# Fitting a nanobody to a charged helix and a strand edge

How does one binder satisfy both a helix studded with charges and the edge of a β-sheet? The helix offers long, flexible side chains of both signs, while the strand offers backbone groups that need precisely aligned partners. The two lie side by side on the target, UPF0102 protein BDI_2565 from Parabacteroides distasonis.

Target sequence: MARQNDMGREGESEARAYLVKHGYNVLHTNWHWHHYELDIIAVKEDELIVVEVKTRSEDFLLSPEDAVDTKKIRRIVAAADAYVRYFNIDLPVRFDIVTLIKKETGFLIDHIEDAFYAPCR

Starting nanobody: ELQLVESGGGLVQAGGSLTVSCAASGFTFSEFDLGWSRQAPGKERELVAMIFVDGSTYYADTVEGRFTISRDNAKNTLYLQMNSLKPEDTAMYYCVADREERGPRRTVVERYWGQGTQVTVSG

Co-folded model of the target and the binder:
């Protein structure tokens, strides 16, 4: 039985390493404030990048947009707004999805930039 | 036909040192990001270290300061020097190689694993 504090580390560690390799400056991982949660927050080229990390074993054919429901999008956007206000960030915000797909003989990282947008505020 | 073969695993006492290595065939080593993952019994696989094509490195917090990744492109060999070993480092250690395809708004990285080499730390 995996311990609760160990369960998300593999996916987060893989996503973080990938982002650092691609020039992202990772500011926070697993940021929590009130009920808000953000998986990874980074900066690249004067944009704040909010990254949702998904881990899947068998989901090779789904679009990231198809897998994220409207309620989850609204929660992520609200959390990003809270983050920006808390740290007084004045950068435009971009929302990405990083999906980690476990395969029989390997591992696949699928990074979609601008995967969704904030609804009108 | 990418092949990765690990070696150098074994039994070592806590506080000791061990070097594992990975030989690659079927590709040019210098064109891939390379690394080590490990899996302890009953645990999820953990990325331990990476060395990227540009020479920069990544280390997991659990091993930083104790482990050093390096590669020898002339020998097509990847190394992991493990110092100050702890029983918690006991795991199967896998060599990994990453291939990347980049599109306008999408990047896909495919990772390949070797068969692994067992490291057991007693004490």
């Amino acid at each position: 039985m995996a311990r609760q504090n160990d369960m998300g580390r593999e996916g987060e560690s893989e996503a973080r390493a990938y982002l650092v390799k691609h020039g992202y400056n990772v500011l926070h991982t697993n940021w929590h404030w009130h009920h808000y949660e953000l998986d990874i927050i980074a900066v690249k080229e004067d944009e704040l990048i909010v990254v949702e990390v998904k881990t899947r074993s068998e989901d090779f054919l789904l679009s990231p947009e198809d897998a994220v429901d409207t309620k989850k999008i609204r929660r992520i956007v609200a959390a990003a707004d809270a983050y920006v206000r808390y740290f007084n960030i004045d950068l435009p915000v971009r929302f990405d999805i990083v999906t980690l797909i476990k395969k029989e003989t390997g591992f696949l990282i699928d990074h979609i930039e601008d995967a969704f947008y904030a609804p009108c505020r | 036909e990418l092949q990765l073969v690990e070696s150098g695993g074994g039994l070592v006492q806590a506080g000791g040192s061990l070097t594992v290595s990975c030989a690659a065939s079927g590709f040019t080593f210098s064109e891939f990001d390379l690394g080590w993952s490990r899996q302890a019994p009953g645990k999820e696989r953990e990325l331990v270290a990476m060395i990227f094509v540009d020479g920069s490195t990544y280390y997991a917090d659990t091993v930083e300061g104790r482990f050093t990744i390096s590669r020898d492109n002339a020998k097509n060999t990847l190394y992991l020097q493990m110092n100050s070993l702890k029983p918690e480092d006991t795991a199967m250690y896998y060599c990994v190689a990453d291939r990347e395809e980049r599109g306008p708004r999408r990047t896909v990285v495919e990772r390949y694993w070797g068969q692994g080499t067992q490291v057991t730390v007693s004490g």

All structures and outcomes here are computed from models of the interface, not measured. Residues are numbered sequentially along each chain, without an antibody numbering scheme. Each design is built on the best design so far and compared with it.

## The CDR loops across helix and strand

Changing F to Y at position 52 and E to W at position 110 makes predicted binding far weaker. In the starting nanobody, F52 of CDR2 rests against target K21, and E110 of CDR3 forms a salt bridge with target K103. Tryptophan cannot keep that charge pair, but the variant has no reliable docking position, and neither substitution can be blamed alone.

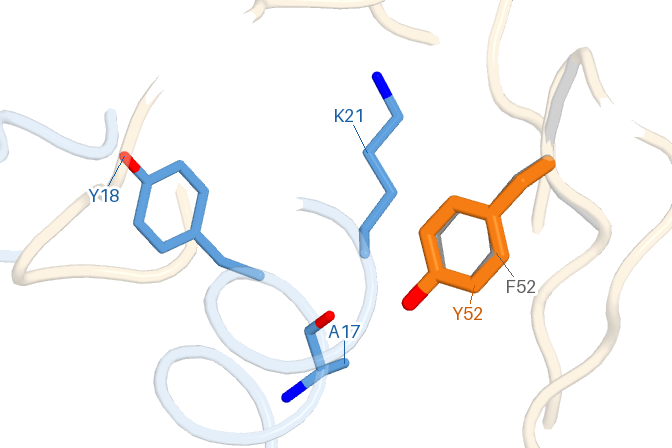
F to Y at position 52, overlaid on the earlier pose, with the old side chain gray, the new one orange and target A17, Y18 and K21 blue. Dashes in these pictures mark polar contacts in a single prediction; the discussion ignores those that don't recur across predictions.

With R to K at position 105 and V to M at position 108, predicted binding is essentially unchanged. Lysine keeps arginine's backbone hydrogen bond to target E113 and its salt bridge to D114. Methionine still lies against target L108 and also reaches D110. Both preserve the local chemistry, and neither is carried forward.

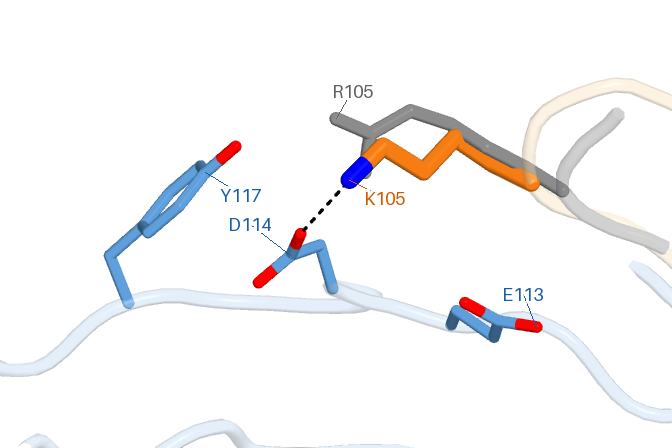
R to K at position 105, beside target E113, D114 and Y117.

Pairing D to W at position 33 with R to S at position 105 is predicted to impair binding severely. Binder D33, in CDR1, pairs with target K21, and binder R105 with target D114. Removing charge partners at separate parts of the site may be why the model cannot place this variant reliably.

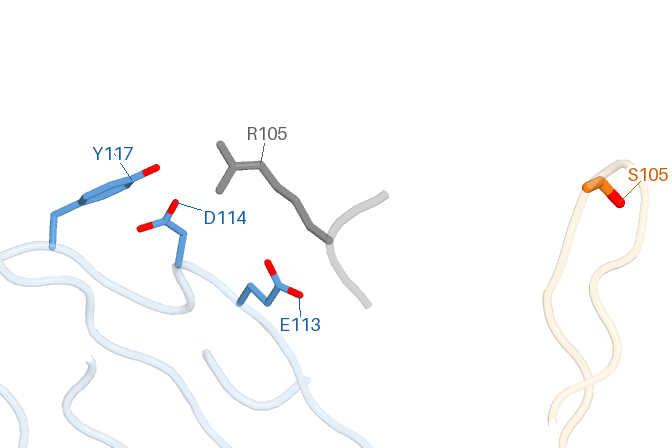
R to S at position 105, overlaid on the earlier pose near target E113, D114 and Y117.

A design with T to P at position 107 and V to R at position 108 is far less likely to bind, by the model. Binder T107 touches target Y18 and pairs its backbone with target H111. Proline lacks an amide hydrogen and suits strands poorly, while arginine brings charge to a nonpolar contact with target L108. Either could explain the lack of a dependable pose.

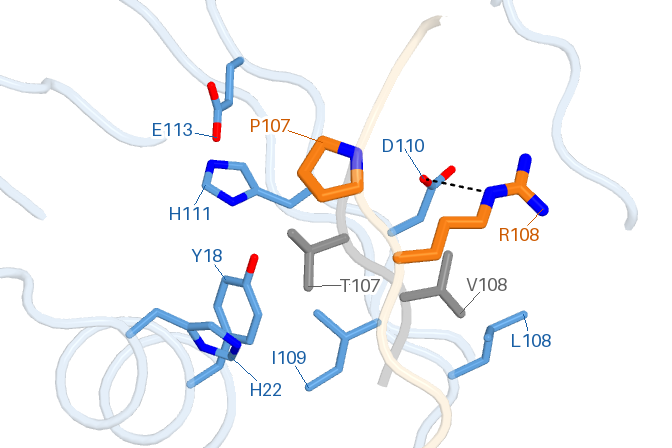
T to P at position 107 and V to R at position 108, with target residues including Y18, L108 and H111.

## The interface rim and the base of CDR3

Substituting S to I at position 56 makes no appreciable difference in silico. Neither side chain at this CDR2 position holds a steady contact with the target, so the added nonpolar surface apparently goes unused.

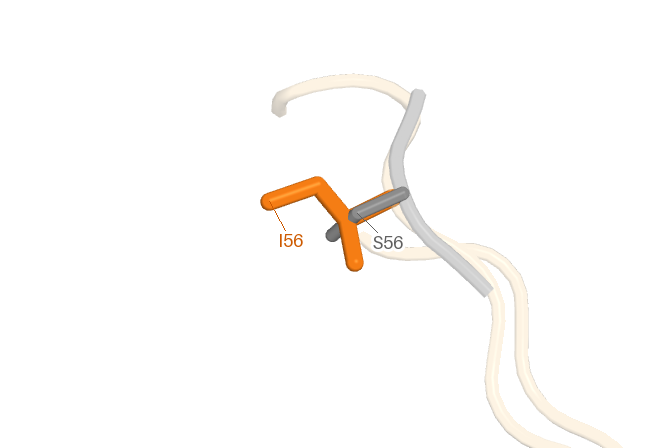
S to I at position 56, with the old binder overlaid on the new pose and no target residue close enough to draw.

Combining E to R at position 110 with R to V at position 111 leaves predicted binding about level. Their salt bridges to target K103 and E14 disappear, the pose shifts, and binder E100 loses its bridge to target K21. However, the new R110 leans on target L108, and V111 keeps the backbone bond and packing with target F107, which may be enough to compensate. The starting design stays in place.

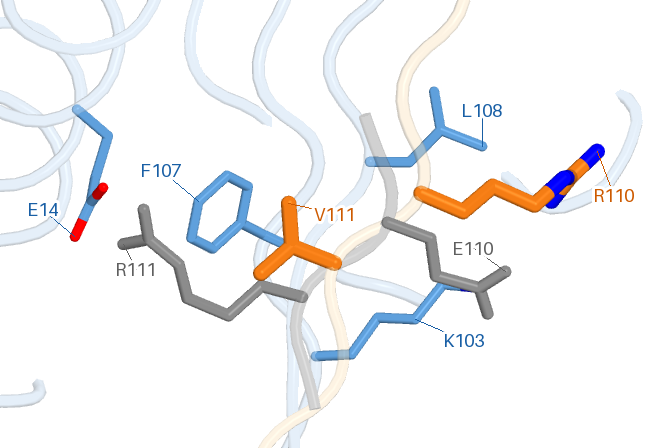
E to R at position 110 and R to V at position 111, near target E14, K103, F107 and L108.

The design carrying L to M at position 34 and S to I at position 56 outperforms the start in silico. Neither position touches the target steadily, before or after, so contacts do not explain the gain. Since I56 alone is neutral, M34 probably contributes, perhaps through packing beneath CDR1. Both substitutions are carried forward.

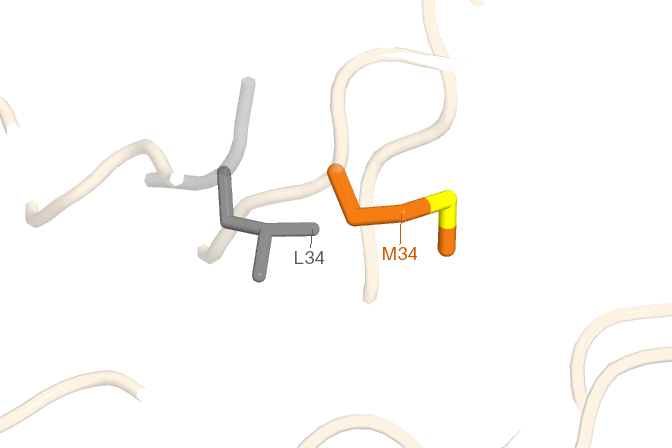
L to M at position 34, with no target residue close enough to draw.

Predicted binding is much weaker with V to D at position 108 and R to N at position 111, and no trustworthy pose emerges. Aspartate puts a negative charge where valine meets target L108, not far from target D110. Asparagine gives up the salt bridge to target E14. That bridge has already been lost once without harm, so suspicion leans toward the aspartate, though this design cannot separate the two.

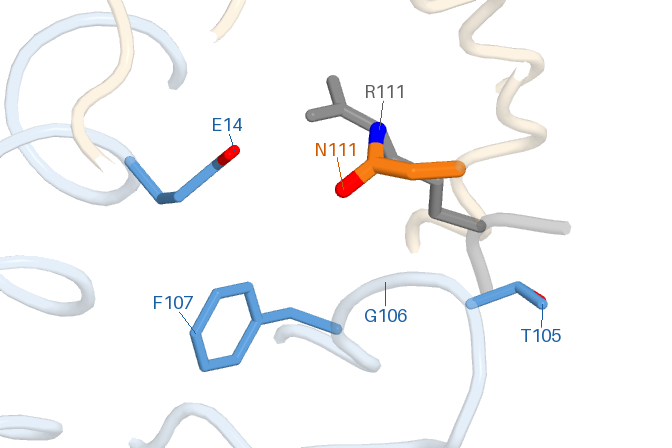
R to N at position 111, with target E14, T105, G106 and F107.

## Facing the helix

On its own, F to L at position 52 performs about like the best design so far in silico. The smaller leucine only grazes target K21, while binder D98 gains a salt bridge to that lysine and binder R111 brings a like charge near it. These effects may roughly cancel, and F52 is retained.

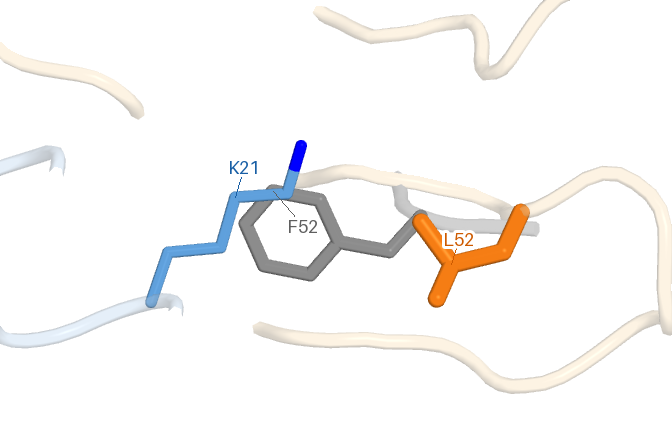
F to L at position 52, next to target K21.

Changing D to Y at position 33 is predicted to impair binding. Tyrosine hydrogen-bonds to target K21 and lies against it, but the aspartate's salt bridge is gone. This suggests that the lysine is better served here by an opposite charge than by a larger, neutral partner.

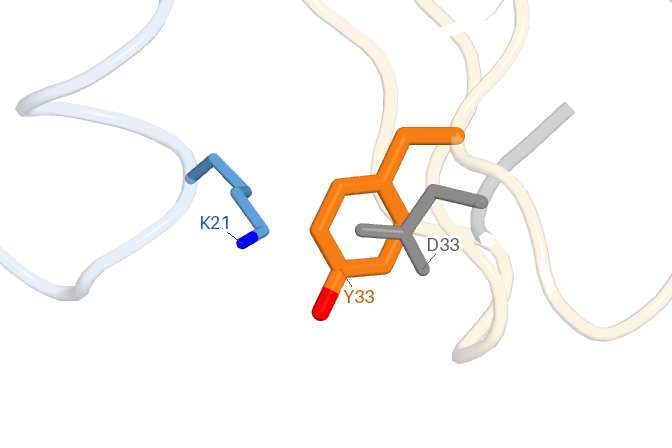
D to Y at position 33, next to target K21.

With R to G at position 111, predicted binding holds steady. Glycine loses the salt bridge to target E14 and the packing against target F107, yet keeps the backbone hydrogen bond to F107. The main chain seems to matter more here than the side chain. Without a gain, the binder keeps R111.

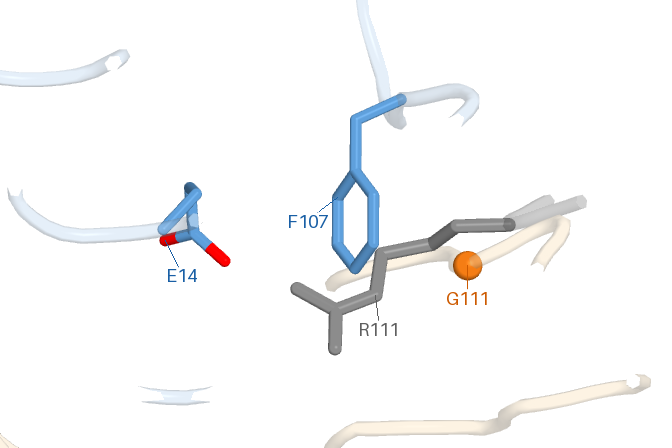
R to G at position 111, beside target E14 and F107.

## CDR3 along the strand edge

Together, R to K at position 105 and R to H at position 106 are predicted to improve binding. In the best design so far, binder R105 hydrogen-bonds to the backbone of target E113 and D114. Lysine keeps the main-chain pairing with E113 and forms a salt bridge with D114. Histidine exchanges arginine's salt bridge to target D110 for a hydrogen bond and close packing. Both substitutions are kept.

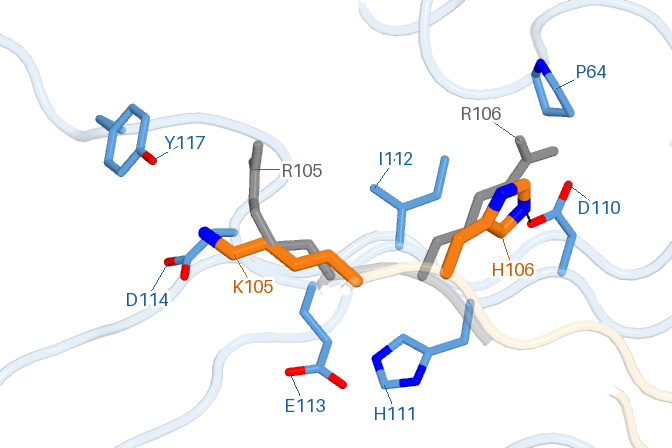
R to K at position 105 and R to H at position 106, with target residues including D110, E113 and D114.

The substitution H to R at position 106 underperforms in silico. Arginine regains the salt bridge to target D110 and touches I112, but binder L47 and Y58 lose their contacts with E14 and A17 on the target helix. Because K105 is unchanged, this isolates a benefit of histidine, which stays. Its compact ring may let the nanobody sit against strand and helix at once.

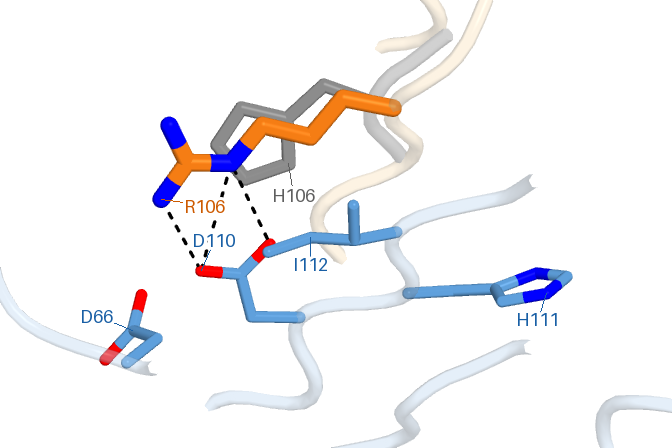
H to R at position 106, near target D66, D110, H111 and I112.

Introducing F to Q at position 52 and T to N at position 107 makes the nanobody far less likely to bind, by the model. Glutamine replaces the ring beside target K21 with a polar amide. Asparagine removes the strand-favoring β-branch where the binder meets target Y18 and H111. Both are plausible costs, but no credible pose is available to check them against.

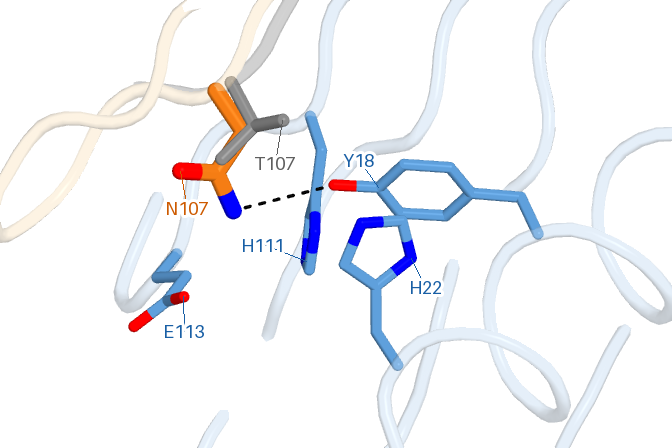
T to N at position 107, with target Y18, H22, H111 and E113.

Predicted binding scarcely moves with V to F at position 109. The ring keeps the contact with target Y18 and packs against target F107 in place of I109, while the backbone bond to I109 survives. Elsewhere, binder D33 loses its hold on target K21, and binder L47 leaves target E14. Any local benefit may be offset at the helix, and valine remains.

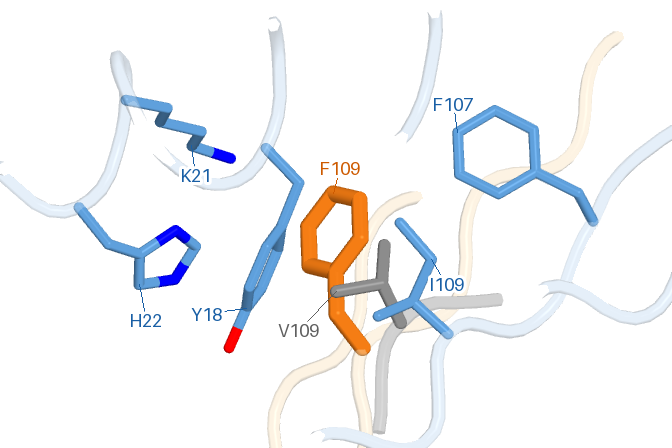
V to F at position 109, among target Y18, K21, H22, F107 and I109.

Changing E to Y at position 110 makes predicted binding stronger. Glutamate bridges to target K103 and touches L108, whereas tyrosine merely brushes target T105. The pose shifts, however, and CDR3 slides along the strand: binder T107 now pairs its backbone with target I109, and binder V109 with target F107. Binder H106 gains packing on target L108, while binder K105 releases target E113 and D114 and binder L47 leaves target E14. The gain probably reflects this rearrangement more than tyrosine's own contact, and the substitution is kept.

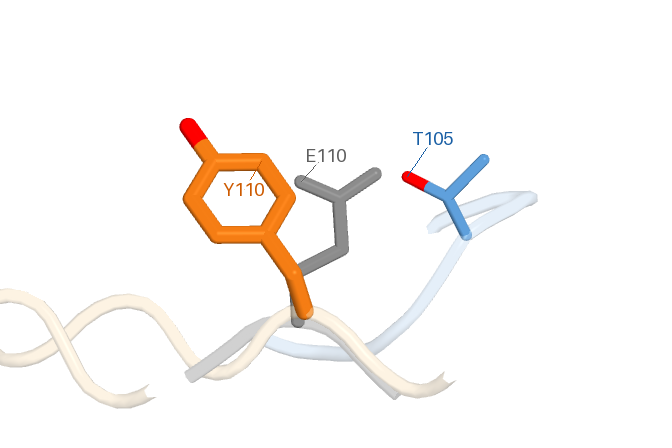
E to Y at position 110 near target T105, with the old binder overlaid on the new pose.

## What the helix and strand want

The best design overall carries M34, I56, K105, H106 and Y110. It far outperforms the start in silico, and its interface is predicted with confidence.

Final sequence: ELQLVESGGGLVQAGGSLTVSCAASGFTFSEFDMGWSRQAPGKERELVAMIFVDGITYYADTVEGRFTISRDNAKNTLYLQMNSLKPEDTAMYYCVADREERGPKHTVVYRYWGQGTQVTVSG

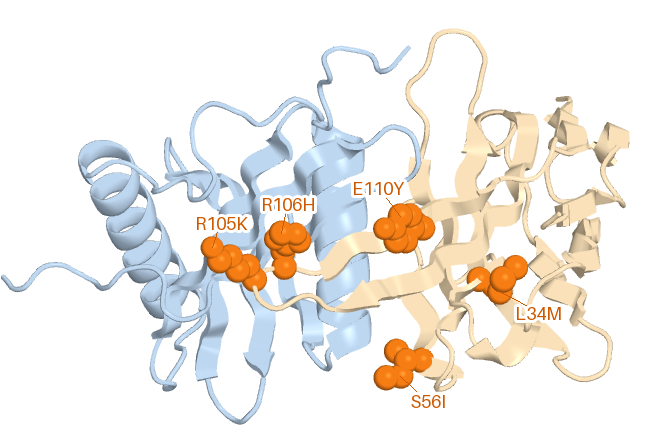
The whole final complex, with the target pale blue, the binder pale orange and side chains that differ from the start as orange spheres.

Along the strand, the predictions favor an extended CDR3 that pairs backbone to backbone, here through binder T107, V109 and R111 with target I109, F107 and T105. They favor strand-friendly threonine at binder position 107, a nonpolar side chain at 108 against target L108, and histidine over arginine at 106. Position 109 accepts valine or phenylalanine, tyrosine beats glutamate at 110, and the side chain at 111 appears dispensable, at least before the strand pairing shifts.

At the helix, the predictions favor acidic partners for target K21, supplied by binder D33 and E100. Binder F52 and Y58 cover target A17 and V20, although leucine is tolerated at 52. Framework residues R45 and D61 add salt bridges to target E10 and R16.

The changes to avoid are an aromatic in place of binder D33 and, on the less certain evidence of paired substitutions, proline or asparagine at 107, a charge at 108, or a more polar side chain at 52. An extra salt bridge is no guarantee of stronger predicted binding, so each substitution is best judged by how the whole nanobody sits across both helix and strand.